# Nanobody design against a Pedobacter hartonius EthD domain protein

The target is an EthD domain-containing protein from Pedobacter hartonius; the sequence used may represent one domain of it.

Target sequence: MIKFSFLIQRLPGMSFQDFVNYHKNKHAPLFTSIPEAEQYVRKYIVTHVIEAEGFPKPAYDAITEIWFESFKDFHKFFATETISKKCILMKAILLT

The site combines a strand (Phe6 to Ile8), the following loop (Gln9 to Met14) and a helical stretch from Asp18 to Phe31, with Phe78 and a later loop nearby. The binder is a 118-residue nanobody, numbered sequentially rather than by an antibody scheme.

Starting binder: QVQLQESGGGLVQAGGSLRLSCAASGYPVSFLDTGWYRQAPGKEREFVAAILGGDYTTYADSVKGRFTISRDNAKNTVYLQMNSLKPEDTAVYYCAAKHWLFGSELYWGQGTQVTVSS

Predicted structure:
Amino acid sequence: MIKFSFLIQRLPGMSFQDFVNYHKNKHAPLFTSIPEAEQYVRKYIVTHVIEAEGFPKPAYDAITEIWFESFKDFHKFFATETISKKCILMKAILLT
Amino acid sequence: QVQLQESGGGLVQAGGSLRLSCAASGYPVSFLDTGWYRQAPGKEREFVAAILGGDYTTYADSVKGRFTISRDNAKNTVYLQMNSLKPEDTAVYYCAAKHWLFGSELYWGQGTQVTVSS
């Protein structure tokens, strides 16, 4: 089982509260409703980033973590979602 | 490659209305998170409105109740209906888009001028 981590930015100027509401209540259900997600995705976690006093401002608004049985299944999933593959691969962090 | 072309700007009296269009080419607008931004002379570009996946919409506080964003997938176009226009709405309006799922690259249009006279 392997994990892919995606660094997520909202549209510039969109409020963080609107982003969290959208990402949690609309985007995540839409993603998990894709037939390929049911077939290949084994675990899906979204973590929203907050600012902490005394630390640098976060560069990203959320981290999305997606688990697959294998790297082969990752490729099959993103081959069927060809539209998003290019951007995701540029931002993905491979963890095994 | 996504290309965005704004249209519908012009001169309007305060209290008037305009509808801006953002025509997308090279990609279906149904897969884009699309926003409208504006920039007045000497000011930073500011967020106006966005339409996201599942037709989720969000607005800047300064335009809520006056502006409405919408999407027409058949025409591959996003609209901004601007009602009750004020002189402070005068700006160049830009549309911008990114892929709804995991896109991080933002594509910008060329802009359209909106001028609201008192």

All structures and binding outcomes here are computed, not measured. Each variant is built on and compared with the incumbent, the best design so far. Substitutions come in pairs, so their individual effects remain inferences.

## 1. G53P and F102V

Together, G53P and F102V are predicted to improve binding. In CDR2, Pro53 keeps glycine's backbone hydrogen bond to target Tyr22 and may stiffen the loop. In CDR3, Val102 retains target Phe6 and Phe78 but gives up Phe31 and Ile66. The pose shifts and binder Trp100 reaches target Phe31, perhaps because valine leaves more room. This variant becomes the incumbent.

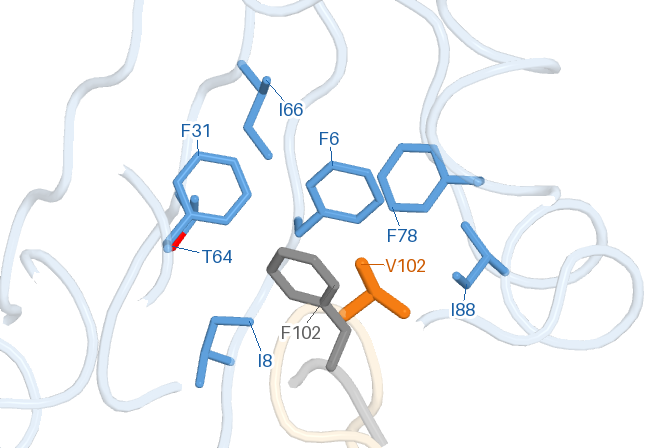
F102V beside target Phe6, Phe31 and Phe78, with the old side chain gray, the new one orange and target residues blue. Here and below, any dashes link polar atoms that lie close in one sampled model; some don't hold up in repeat predictions, and the text doesn't count them.

## 2. P53V and W100L

With P53V and W100L, predicted affinity is lower. Binder Val53 gains target Ile88, Leu89 and Ala92 in a shifted pose. However, binder Leu100 trades tryptophan's contacts with target His27, Leu30 and Phe31 for Gln9 and Ile93, and its two following neighbors lose aromatic partners. The large ring may hold CDR3 against the helix. The incumbent stays.

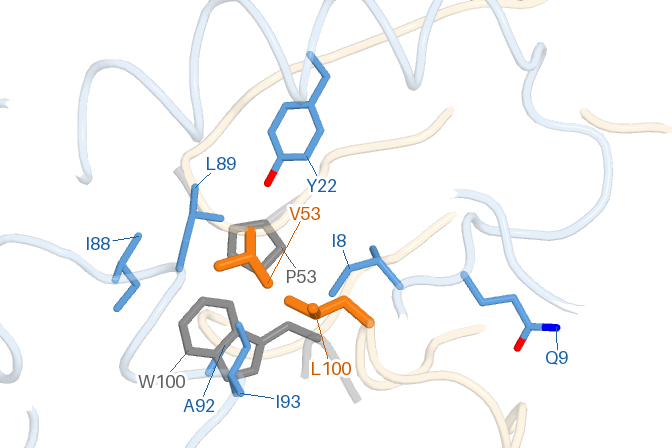
W100L and P53V near target Gln9, Tyr22, Ile88 and Ile93, with the old binder laid onto the new pose.

## 3. D33R and G54A

D33R with G54A is predicted to impair binding severely, and no reliable pose emerges. In the incumbent, binder Asp33 rests against target Leu11, while binder Gly54 only grazes target Leu30. A long, positive arginine may fit poorly there, or the CDR2 turn may need glycine's flexibility. Both substitutions are dropped.

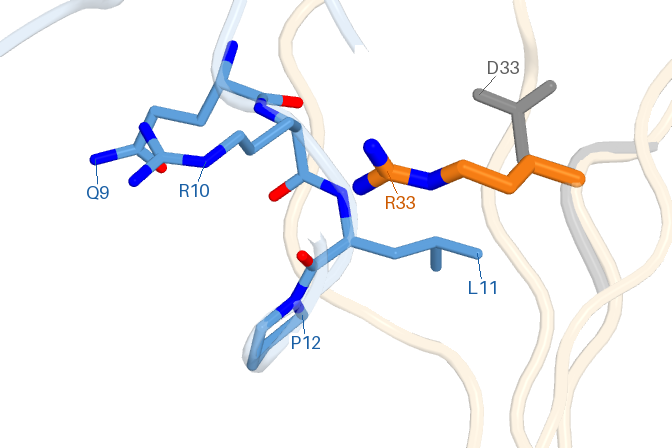
D33R near target Gln9 to Pro12, with the variant laid onto the earlier design's pose.

## 4. G35E and Y56H

Predicted binding is greatly reduced for G35E and Y56H, leaving the binder's placement uncertain. Glutamate may bury a charge where binder Gly35 just brushes target Leu11. Histidine offers less hydrophobic surface than binder Tyr56, which lies against target Met14 and Tyr22. The incumbent is retained.

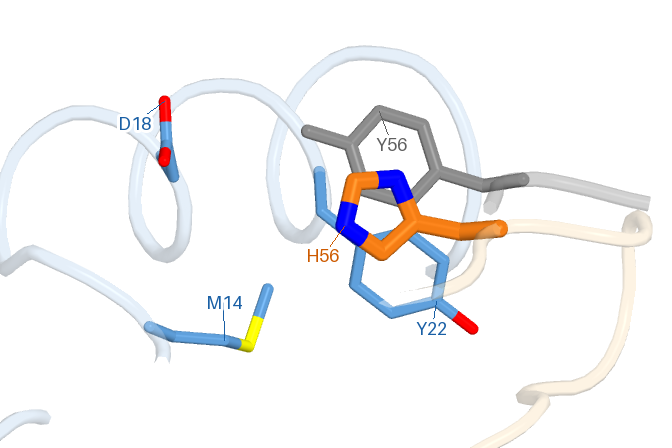
Y56H beside target Met14, Asp18 and Tyr22.

## 5. G35L and P53F

The G35L and P53F variant has much lower predicted affinity and no dependable pose. Both add bulk, one near target Leu11 and the other where the binder backbone bonds to target Tyr22. Since charged and nonpolar replacements of binder Gly35 both appear in poor variants, space there may be limited. Neither is kept.

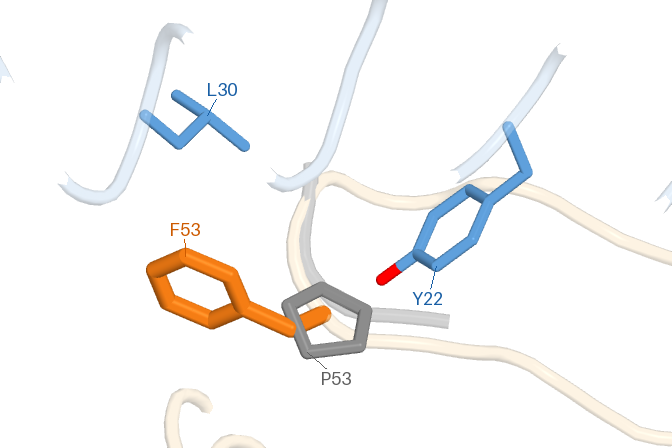
P53F beside target Tyr22 and Leu30.

## 6. V102F and E105W

V102F plus E105W is predicted to impair binding sharply, with no well-defined complex. Binder Val102 sits against target Phe6 and Phe78, whereas binder Glu105 has no stable partner. Phenylalanine occupied position 102 at the start, so the added tryptophan, or crowding in the shifted pose, may be responsible. The incumbent stands.

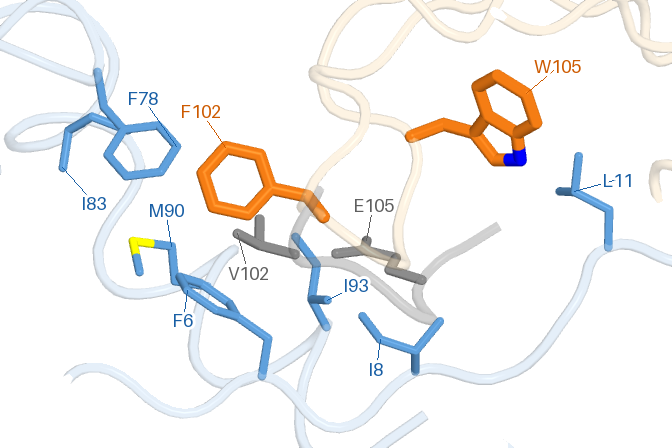
V102F and E105W near target Phe6, Ile8, Leu11 and Phe78.

## 7. Y56F and G103P

For Y56F and G103P, predicted binding is improved. Binder Phe56 preserves packing on target Met14 and Tyr22 and adds Asp18. Binder Pro103 meets target Phe6 and Ile8, where glycine had no lasting contact, although binder Ser104 loses target Gln9. Proline plausibly both covers the hydrophobic strand and steadies CDR3. Both substitutions are carried forward.

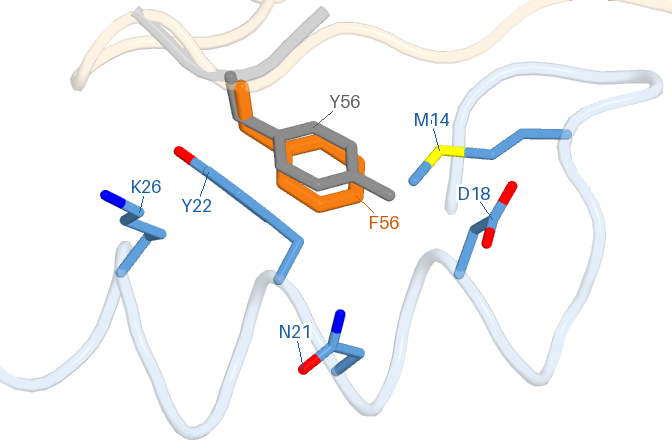
Y56F among target Met14, Asp18, Asn21, Tyr22 and Lys26.

## 8. Y27L and L52Y

Predicted affinity is lower with Y27L and L52Y. Binder position 27 exchanges target Ile83 for Ser84. Binder Tyr52 adds target Leu11 to Met14 and Tyr22, but the hydrogen bonds from binder Pro53 to target Tyr22 and binder Thr58 to target Asp18 disappear. The rigid ring may displace its CDR2 neighbors. The incumbent remains.

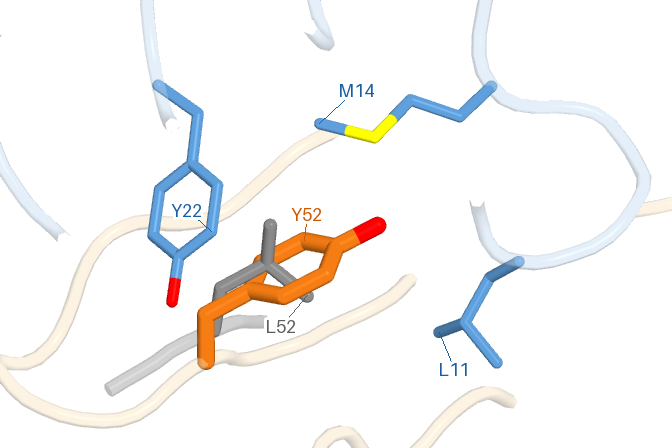
L52Y beside target Leu11, Met14 and Tyr22.

## 9. L101D and V102P

L101D and V102P are predicted to impair binding greatly. Binder Asp101 hydrogen-bonds to target His27 and keeps Phe31, but loses leucine's contact with Phe77. Binder Pro102 keeps target Phe6 and Phe78, swapping Met90 for Ile88 and Lys91. As the pose shifts, binder Trp100 leaves target Leu30 and Phe31. A carboxylate probably suits this aromatic patch poorly. The pair is discarded.

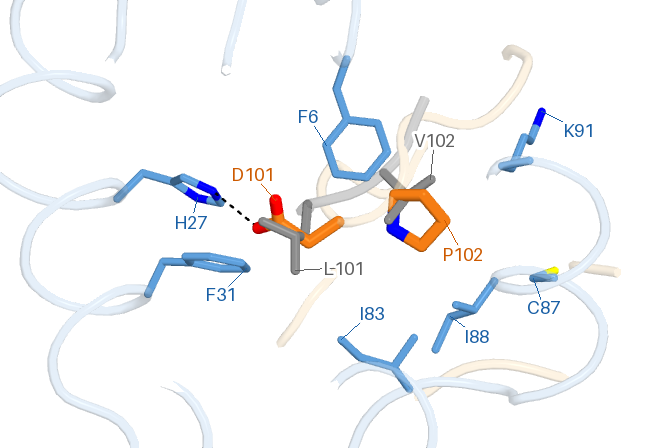
L101D and V102P near target Phe6, His27, Phe31 and Ile88.

## 10. F56Y and K98E

Combining F56Y with K98E leaves predicted binding much reduced and the pose unresolved. The first restores a hydroxyl present in earlier incumbents. The second reverses the charge of binder Lys98, which packs against target Leu11 and hydrogen-bonds to the Gln9 backbone. Glutamate cannot donate that bond, making it the likelier cause. The incumbent is unchanged.

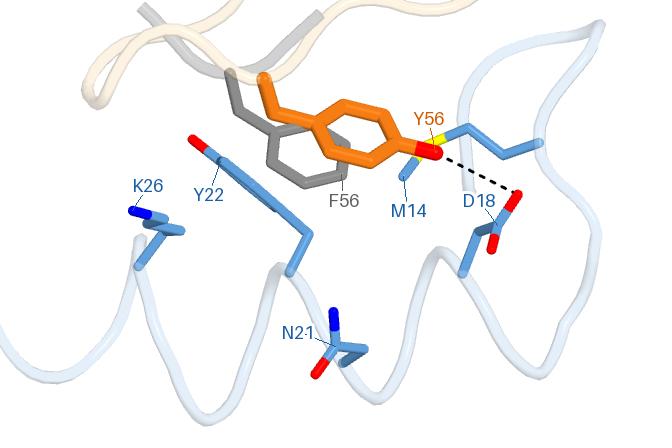
F56Y beside target Met14, Asp18 and Tyr22.

## 11. D33Y and S104G

D33Y with S104G gives lower predicted affinity. Binder Tyr33 keeps target Leu11, reaches Tyr22 and hydrogen-bonds to His27. Binder position 104 makes no persistent contact either way, but neighboring Pro103 loses target Ile8. Glycine may loosen CDR3, or tyrosine may crowd it. Neither substitution is adopted.

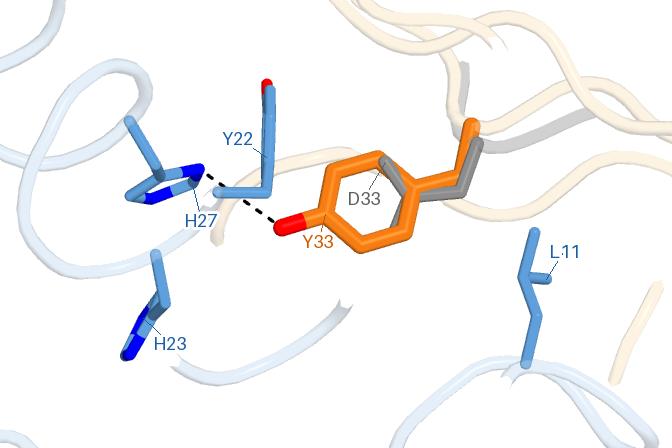
D33Y near target Leu11, Tyr22 and His27.

## 12. P28F and L106D

Predicted binding is strongly reduced by P28F and L106D, and the binder has no trustworthy placement. Binder Pro28 has no regular target partner, though it may shape CDR1. Binder Leu106 lies against target Pro12, a nonpolar ring that aspartate would probably cover poorly. The incumbent holds.

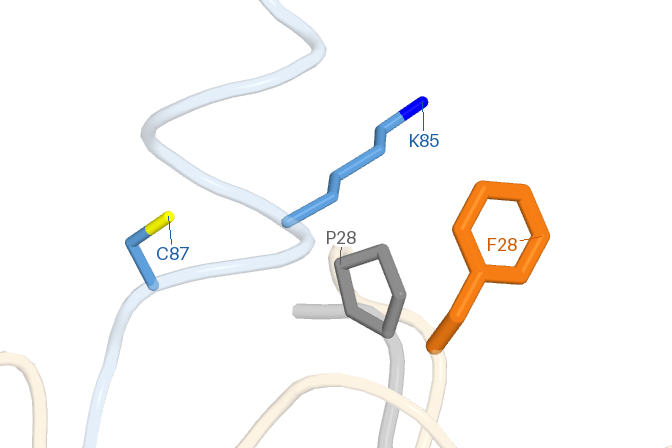
P28F near target Lys85 and Cys87.

## 13. G26R and L106H

With G26R and L106H, predicted affinity is far lower. Binder position 26 makes no consistent contact before or after. Binder His106 loses leucine's packing on target Pro12, and binder Lys98 loses its bond to target Gln9. Together with the previous variant, this suggests a hydrophobic requirement at position 106. Both are set aside.

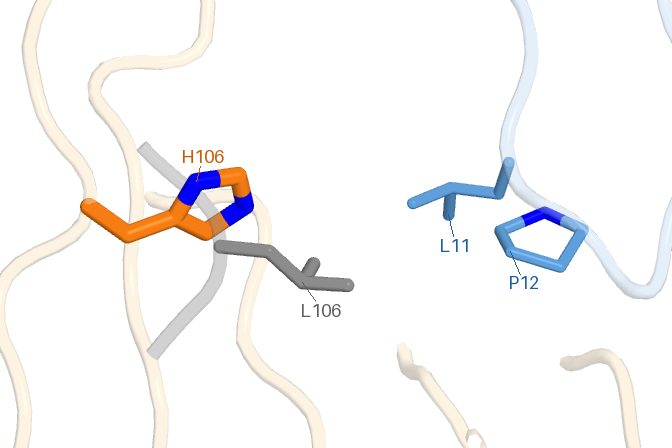
L106H beside target Leu11 and Pro12.

## 14. D33T and Y107F

The substitutions D33T and Y107F are predicted to impair binding heavily. Binder Thr33 still touches target Leu11, and binder position 107 remains without a stable partner. Yet the pose shifts, and framework Tyr37 of the binder loses both its packing and its hydrogen bond to target Pro12. The local contacts do not explain this movement. The incumbent stays.

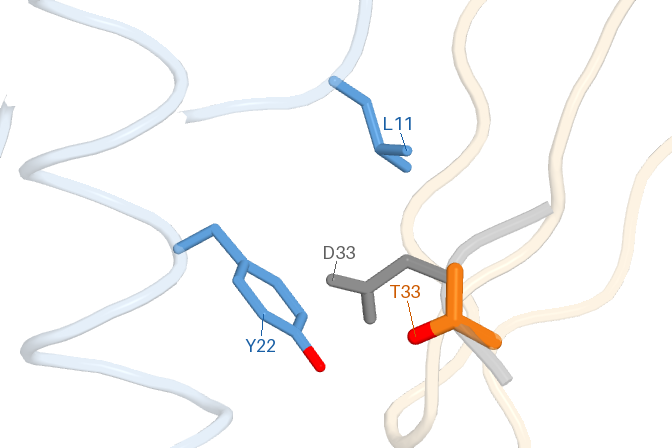
D33T near target Leu11 and Tyr22.

## 15. F56Y and W100F

For F56Y and W100F, predicted binding is greatly reduced. Binder Tyr56 gains a hydrogen bond to target Asp18. Binder Phe100 keeps a backbone bond to target His27 but loses tryptophan's packing on His27, Leu30 and Phe31. As with leucine earlier, the smaller side chain seems unable to span this surface. The variant is not retained.

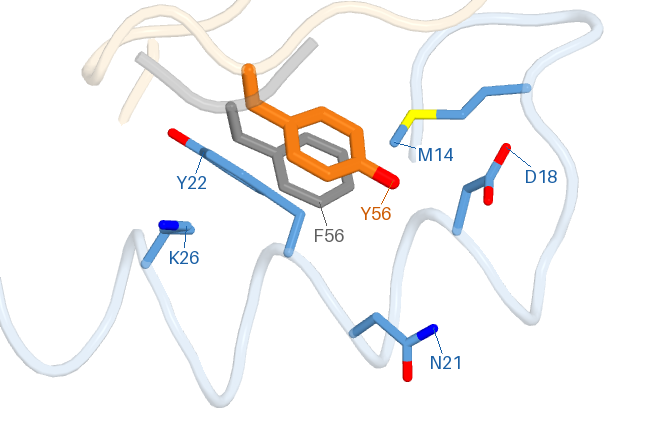
F56Y with target Met14, Asp18 and Tyr22.

## 16. T58H and K98Y

T58H and K98Y yield much lower predicted affinity, without a credible pose. In the incumbent, binder Thr58 touches target Met14 and hydrogen-bonds to Asp18, while binder Lys98 bonds to the target Gln9 backbone. Bulkier rings may be unable to reproduce either geometry. Both are dropped.

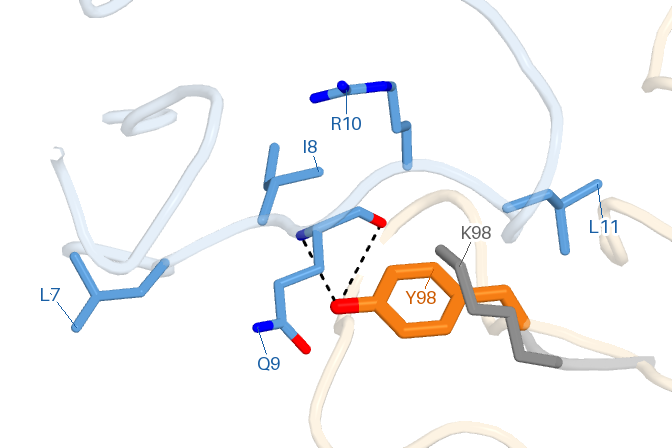
K98Y near target Gln9, Arg10 and Leu11.

## 17. L52M and T57I

L52M with T57I is predicted to improve binding. Binder Met52 adds target Leu11 to Met14 and Tyr22, while position 57 stays out of steady contact. Binder Pro53 exchanges its bond to target Tyr22 for packing, and binder Phe56 gains target Asn21 and Lys26. Tyr52 reached the same residues, but flexible methionine may fit better, sparing the bond from binder Thr58 to target Asp18. This variant becomes the incumbent.

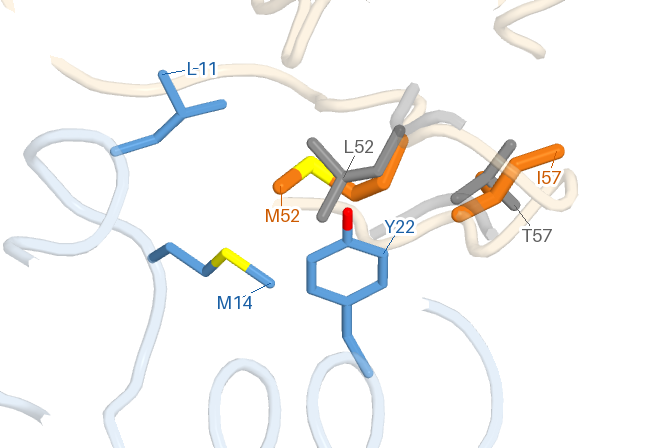
L52M and T57I near target Leu11, Met14 and Tyr22.

## Final design and target preferences

The best design carries L52M, G53P, Y56F, T57I, F102V and G103P. Its predicted binding is much improved over the start, with moderate confidence in the modelled interface.

Final binder: QVQLQESGGGLVQAGGSLRLSCAASGYPVSFLDTGWYRQAPGKEREFVAAIMPGDFITYADSVKGRFTISRDNAKNTVYLQMNSLKPEDTAVYYCAAKHWLVPSELYWGQGTQVTVSS

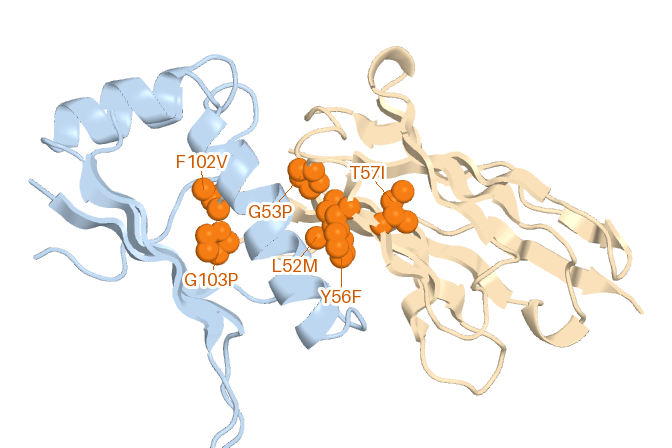
The final complex, with the target pale blue, the binder pale orange and side chains that differ from the start as orange spheres.

The predictions favor a hydrophobic CDR3 tip: large Trp100 against target His27, Leu30 and Phe31, nonpolar Leu101 on target Phe31, compact Val102 by target Phe78, and Pro103 over target Phe6 and Ile8. In CDR2, they favor flexible Met52, Pro53 and aromatic Phe56 around target Tyr22, with small, polar Thr58 bonding to target Asp18.

Along the target loop, binder Lys98 donates a hydrogen bond to Gln9, binder Tyr37 and Leu106 hold Pro12, and binder Asp33 adjoins Leu11; no variant replacing that aspartate has higher predicted affinity. Within the limits of paired substitutions, the predictions argue against shrinking binder Trp100, replacing Lys98, enlarging Gly35 or Pro53, and placing polar groups at 101 or 106. They do not favor new contacts gained at the expense of these anchors.